The site on this bacterial HIT domain-containing protein poses a mixed chemical problem. A loop and a short stretch of helix display greasy aromatic rings among polar backbone groups, and a binder must cover the first without stranding the second away from water. The structures and outcomes described here are predictions from a structural model, plausible but unverified by measurement.

The target sequence is: MSPLDPRLGADTLSLGTVYGSRLLLMNNALLPWFILVPDTPHIELFELPAAQQSALLTAVNALSELLKTDLAAQKINVATIGNVVAQLHVHVVGRREDDFCWPGVVWGWGTQQRRAYAPDEATRIAAVVRTRLGTAFEPL

The starting binder, a nanobody, is: QLQLVESGGGLVQAGGSLRLSCTASGSTFIMGWFRQGPGKEREFVAYINYITGRIYYADSVKGRFTISRDNAKNTLYLQMNSLKSEDTAVYYCAAEEDPYSINVVWGKGTRVTVSS

Folding the sequences together gives this model.
């Protein structure tokens, strides 16, 4: 598995892997925010082999459904940016009309208000992922 | 470029009141207050989302602080009542100009000291 950029590691909780990508949880309990990090030296989506692109999109869609079904999201935001951390990573963010930065994106005001997950909260998120995704999710 | 100017900080006795003001040089979609106490990380206090009209308060200030605005003056207020020594901090105004911006603008801060 390619090493994780320290800046991605510093702000997240590692949950395991989903369809071959690292699954990270942004350490902000105010909204459910996953990050997928595919195993690749490439920094752009178009550089991935087609099979890896398909696996990554499958992971995005599975997490998106999980967010709506199990974590009360009303809308999903999906983005890859990379201007600060070049390592390829895909954000999958559960949004609600009553969340703290609606209708804005989470990279503006959303970076200014944080509440760290309590240990049992993070464990519950991992359990939801395991229940919904089954064998596609490999926990730490 | 959006600019924010805070005022109203000062020294106040515990149990007292103080009102902070923040004037924006232009339109904002979200605007609020953060504070940083001695040796502590900056923490959220209160904000208004101007698109949804929703107001949010940190648990530590609910019932004591009230945020409000004067749209004609582009000014945000923080009324702080029943002040405690743990409210001592530099208070920063912050704002985001539009919902697609990733740029949060900060004021220079105004100091509030609550003495016992």
């Amino acid at each position: 598995m390619s090493p994780l950029d320290p800046r991605l590691g510093a702000d997240t909780l590692s949950l395991g892997t989903v369809y071959g990508s690292r699954l990270l949880l942004m350490n902000n309990a105010l909204l459910p925010w996953f990050i997928l990090v595919p195993d690749t030296p490439h920094i752009e989506l178009f550089e991935l082999p087609a099979a890896q692109q398909s696996a990554l999109l499958t992971a995005v869609n599975a997490l998106s459904e999980l967010l709506k079904t199990d974590l009360a999201a009303q809308k999903i935001n999906v983005a890859t940016i990379g201007n600060v951390v070049a390592q390829l990573h895909v954000h999958v963010v559960g949004r609600r009309e009553d969340d703290f930065c609606w209708p804005g994106v989470v990279w503006g005001w959303g970076t200014q208000q944080r509440r760290a997950y309590a240990p049992d909260e993070a464990t519950r998120i991992a359990a939801v992922v395991r229940t919904r995704l089954g064998t596609a999710f490999e926990p730490l | 470029q959006l600019q924010l100017v805070e005022s109203g900080g000062g020294l106040v006795q515990a149990g007292g009141s103080l009102r902070l003001s923040c004037t924006a040089s232009g339109s904002t979609f979200i605007m609020g207050w953060f504070r940083q106490g001695p040796g502590k990380e900056r923490e959220f206090v209160a904000y208004i989302n101007y698109i949804t009209g929703r107001i949010y308060y940190a648990d530590s200030v609910k019932g004591r602080f009230t945020i409000s605005r004067d749209n004609a003056k582009n000014t945000l207020y923080l009324q702080m009542n029943s002040l405690k020594s743990e409210d001592t901090a530099v208070y920063y105004c912050a704002a985001e100009e539009d919902p697609y911006s990733i740029n949060v603008v900060w004021g220079k801060g105004t100091r509030v000291t609550v003495s016992s």

Numbering runs sequentially along each chain, not by an antibody scheme. Every change is made to the parent sequence, meaning the best binder so far.

How is binding affected by Asn49Val, which replaces a side chain hydrogen-bonded to the backbone of target Trp102? It isn't, really, in the prediction, so the parent sequence stays. Valine only grazes target Phe100 and Trp102, suggesting that the hydrogen bond is dispensable.

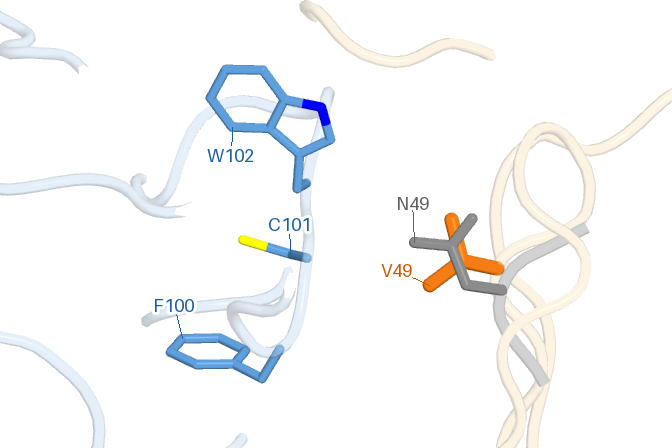
Asn49Val beside target Phe100, Cys101 and Trp102, with the old side chain gray, the new one orange and target residues blue. Each close-up shows one of several predicted models, with close polar atoms joined by dashes; the discussion ignores those that don't recur across predictions.

Binder Thr52 brushes target Trp102, binder Glu96 hydrogen-bonds to the backbone of target Trp109, and binder Val104 rests against target Gly108, Trp109 and Gln112. Does a variant with Thr52Leu, Glu96Trp and Val104Tyr at least match the parent sequence? No, it is predicted to fall short. No reliable binding arrangement emerges, perhaps because three larger side chains crowd the interface.

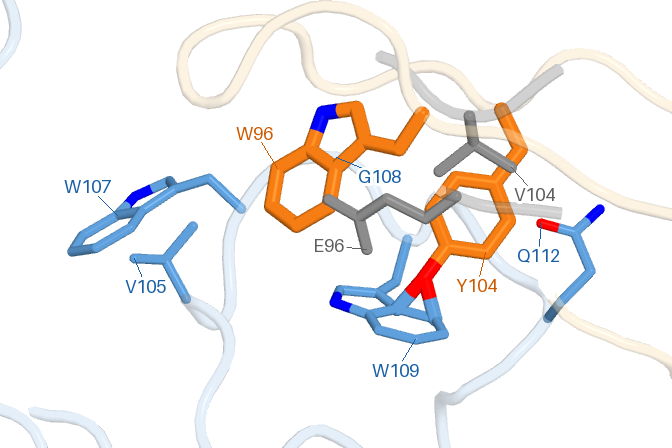
Val104Tyr and Glu96Trp near target Trp107, Gly108, Trp109 and Gln112.

How does Gly32Glu look for binding, given that the glycine just reaches target Trp109? Poor; predicted binding deteriorates. The nanobody's placement becomes uncertain, possibly because a charged side chain fits badly beside the indole ring.

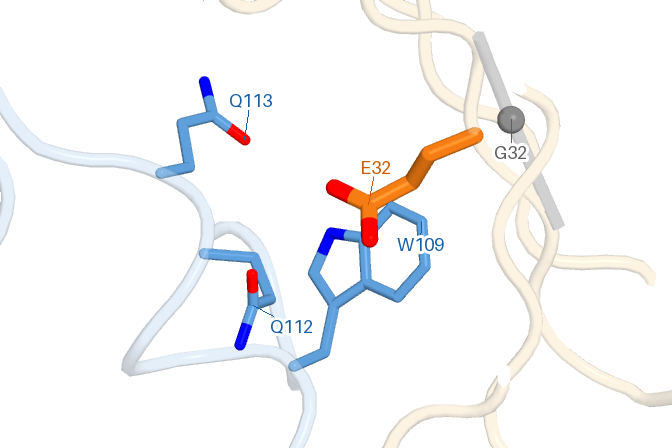
Gly32Glu, overlaid on the parent's pose, with target Trp109, Gln112 and Gln113.

Binder Tyr56 touches target Phe100 and hydrogen-bonds to the backbone of target Asp98 and Asp99, while binder Glu96 bonds to that of target Trp109. What is the likely effect of Tyr56Asn with Glu96Gln? A large predicted gain in binding, and this variant becomes the parent sequence. Asn56 makes no lasting contact, Gln96 keeps the backbone bond, and binder Ile30 and Arg54 gain contacts with target Cys101 and Asp98, respectively. Shedding bulk or charge may let the nanobody settle better, but neither change can be credited alone.

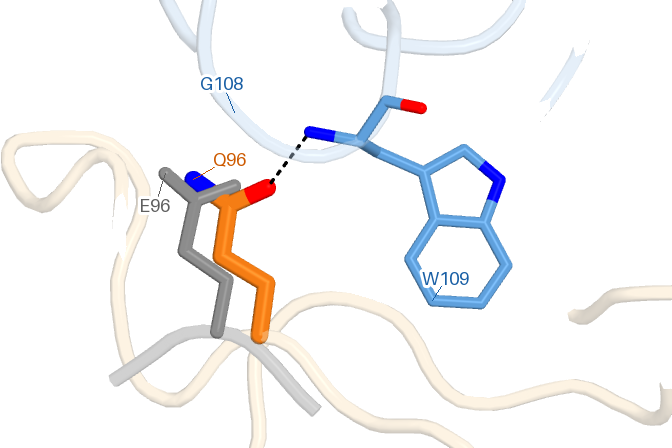
Glu96Gln beside target Gly108 and Trp109.

Binder Phe29 now covers target Cys101 through Gly104, while binder Ile51 and Ala94 meet target Pro103 and Trp109, respectively. Do Phe29Thr, Ile51Val and Ala94Leu together bring about stronger binding? No, predicted binding weakens greatly. The complex has no dependable geometry; lost loop coverage and crowding at the tryptophan are both possible causes.

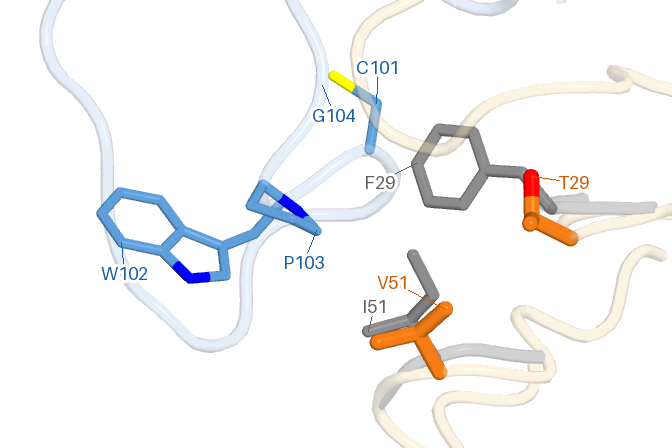
Phe29Thr and Ile51Val, overlaid on the parent's pose, with target Cys101 through Gly104.

Binder Ile30 nestles against target Cys101 and Trp109. Is it true or false that the Ile30Tyr variant and the parent sequence bind about equally? False; the variant is predicted to bind far worse. Tyrosine keeps both contacts and adds hydrogen bonds to the backbone of target Cys101 and Gly104, but binder Phe29 and Tyr47 lose some packing. The larger ring may disturb its neighbors more than the new bonds repay.

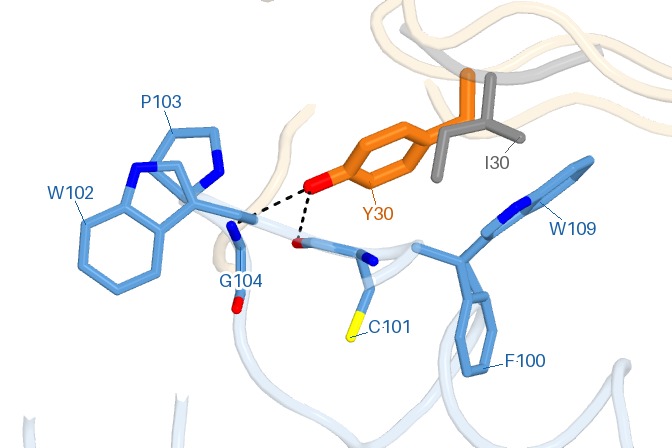
Ile30Tyr among target Cys101, Gly104 and Trp109.

How is binding affected by Phe29Trp and Thr52Ser, when the phenylalanine spans target Cys101 through Gly104 and the threonine leans on target Trp102? Hardly at all in the model, and the parent sequence stays. Trp29 covers only target Pro103 and Gly104, and Ser52 makes faint contact. A new backbone bond from binder Pro99 to target Val105 may help offset these losses.

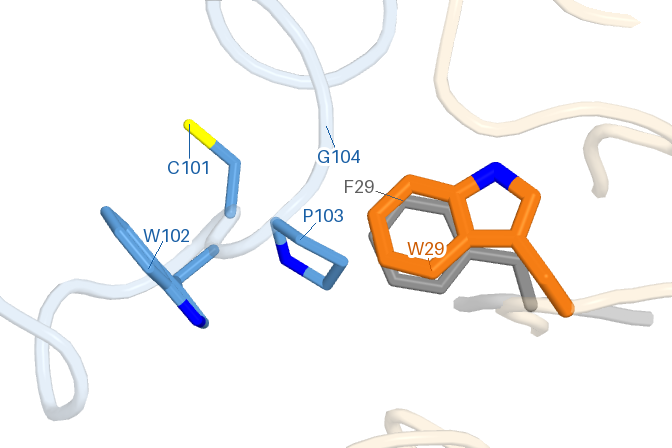
Phe29Trp beside target Cys101 through Gly104.

Binder Val104 sits against target Gly108, Trp109 and Gln112. If you need a binder at least as good as the parent sequence, does Val104Phe clear that bar? No, its predicted binding is weaker. Phenylalanine loses target Trp109 while keeping the other two, suggesting that it is too large to tuck in as valine does.

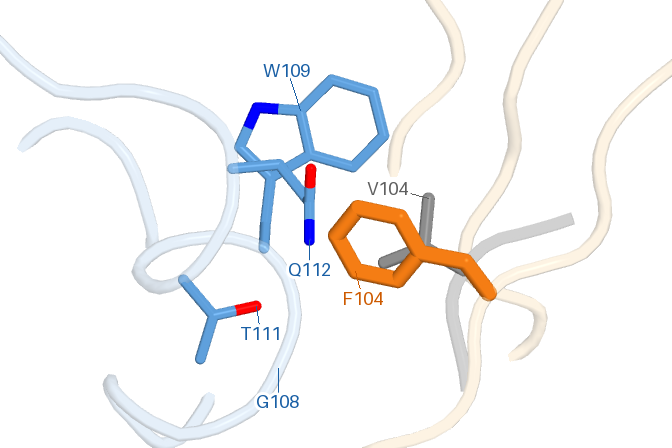
Val104Phe near target Gly108, Trp109 and Gln112.

Binder Asp98 and Tyr100 have no consistent target contacts, unlike binder Val104 beside target Trp109. How does the combination of Asp98Asn, Tyr100Phe and Val104Thr look? Very poor; predicted binding drops sharply, with no trustworthy placement. Threonine may put a hydroxyl where a methyl belongs, although the other changes could instead alter the binder's loop shape.

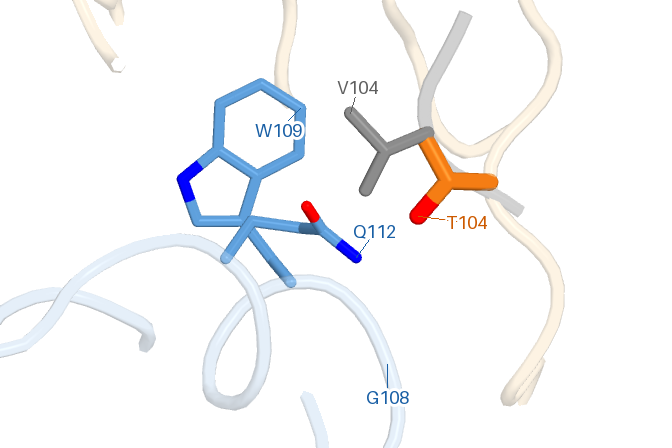
Val104Thr near target Gly108, Trp109 and Gln112.

Binder Ile102 lies on target Trp107, while binder Tyr50 and Asn103 make no persistent contact. What is the likely effect of Tyr50Leu, Ile102Glu and Asn103Thr? No real change in binding is expected, and the parent sequence is kept. Only Glu102 of the three touches the target, still at Trp107, perhaps using its methylene groups in place of isoleucine's carbons.

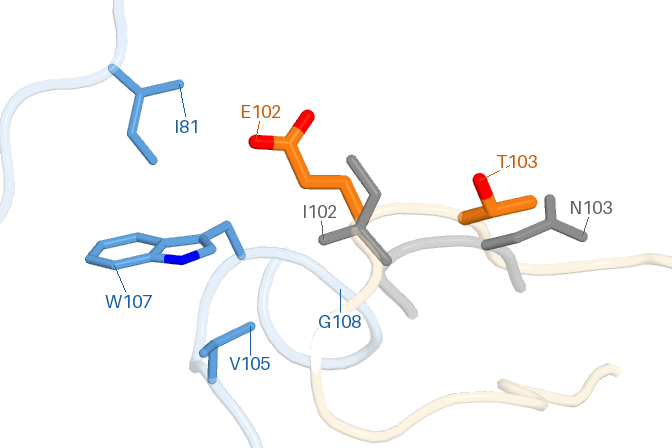
Ile102Glu and Asn103Thr near target Val105, Trp107 and Gly108.

Binder Ile51 contacts target Pro103, and binder Val104 contacts target Gly108, Trp109 and Gln112. Does Ile51Leu with Val104Tyr strengthen binding? No, modelled binding is far weaker. Leucine keeps the proline contact, while tyrosine hydrogen-bonds to target Thr111 and Gln112 but loses target Trp109. That loss echoes Val104Phe and probably contributes, though leucine may share the blame.

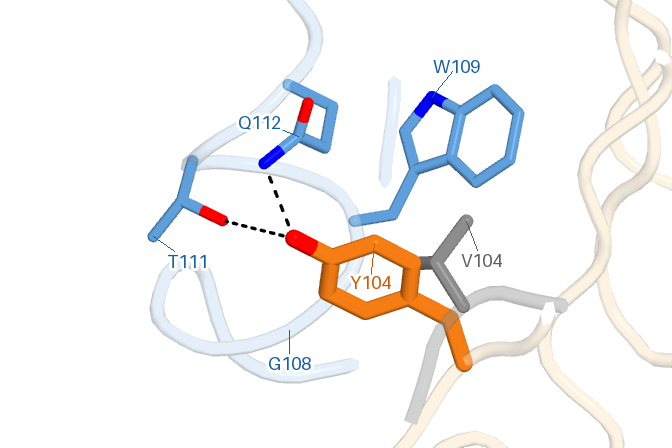
Val104Tyr with target Gly108, Trp109, Thr111 and Gln112.

Binder Pro99 and Ile102 rest on target Pro103 and Trp107, respectively. Is it true or false that a variant with Pro99Val and Ile102Glu binds about as well as the parent sequence? False; it is predicted to bind far worse. With no reliable complex, contacts cannot explain why. Ile102Glu is tolerated in an earlier variant, so the combination may matter.

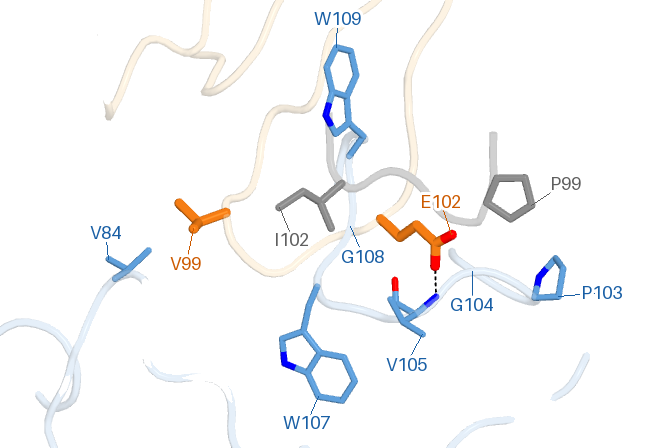
Pro99Val and Ile102Glu near target Pro103, Val105 and Trp107.

How is binding affected by Ile30Ala, which trims the side chain touching target Cys101 and Trp109? Very negatively, according to the prediction. The nanobody finds no settled position. Taken with Ile30Tyr, this suggests a space suited to a medium-sized hydrophobic group.

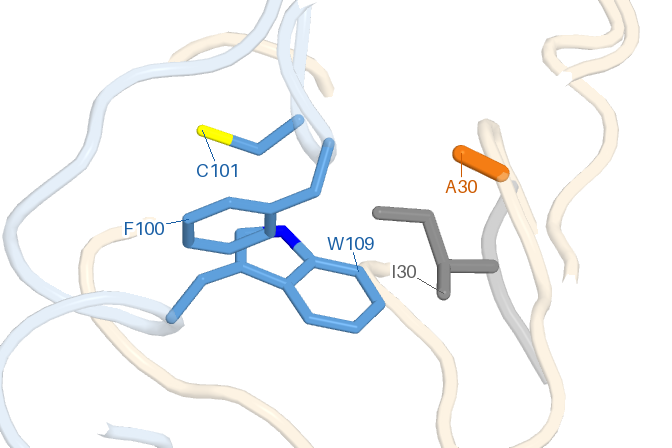
Ile30Ala beside target Phe100, Cys101 and Trp109.

Binder Tyr47 presses against target Phe100, Trp109 and Gln113. Is the Tyr47Ser variant at least as good as the parent sequence? Yes, it surpasses it in predicted binding and takes its place. Serine retains only the tryptophan contact, and target Gly108 now meets binder Ile102 instead of Val104. The contacts do not readily explain the gain.

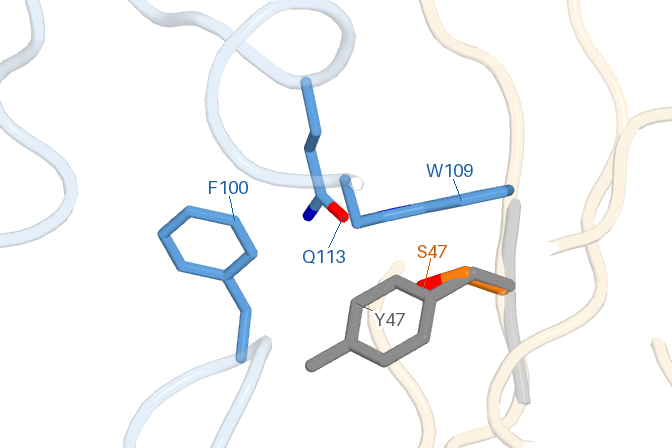
Tyr47Ser with target Phe100, Trp109 and Gln113.

Binder Tyr50 has no stable contact, binder Gln96 bonds to the backbone of target Trp109, and binder Pro99 touches target Pro103. How do Tyr50Ser, Gln96Asp and Pro99Val look together? Promising: predicted binding improves, and all three are kept. Ser50 stays uninvolved, while Asp96 keeps the bond and also packs against target Gly108 and Trp109. Val99 touches target Pro103 and Gly104, and backbone-to-backbone bonds join it to target Val105 and binder Ser101 to target Gly108. Closer pairing of the two backbones may explain the gain, though no single change is isolated.

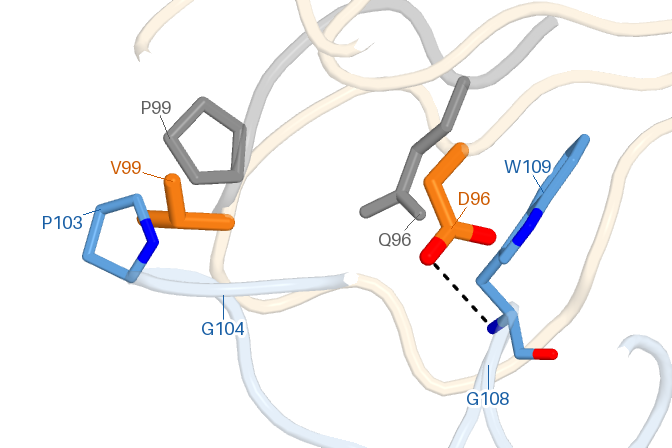
Gln96Asp and Pro99Val with target Pro103, Gly104, Gly108 and Trp109.

This variant is the best overall and is predicted to bind far better than the start, through a confidently modelled interface. Its net changes are Tyr47Ser, Tyr50Ser, Tyr56Asn, Glu96Asp and Pro99Val.

Its sequence is: QLQLVESGGGLVQAGGSLRLSCTASGSTFIMGWFRQGPGKEREFVASINSITGRINYADSVKGRFTISRDNAKNTLYLQMNSLKSEDTAVYYCAADEDVYSINVVWGKGTRVTVSS

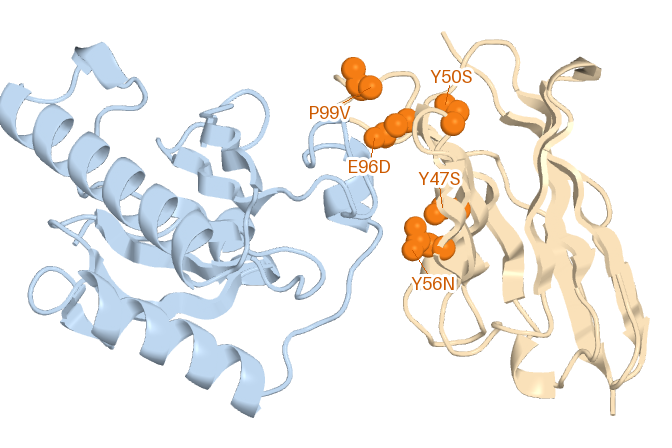
The final complex, with the target pale blue, the binder pale orange and side chains that differ from the start as orange spheres.

The predictions favor a binder that surrounds target Trp109 closely, using binder Ile30, Phe34, Ser47, Ala94, Asp96 and Val104. The clearest preferences are for branched hydrophobic side chains at binder positions 30 and 104, serine over tyrosine at 47, and glycine over glutamate at 32. Along the target loop, they favor keeping hydrophobic cover from binder positions 29 and 51 and pairing backbone with backbone around 99 to 101. Binder Asn56, Asp96 and Val99 are supported only as parts of combinations. The things to avoid are aromatic rings at binder positions 30 and 104, alanine at 30, and new hydrogen bonds bought at the cost of existing packing.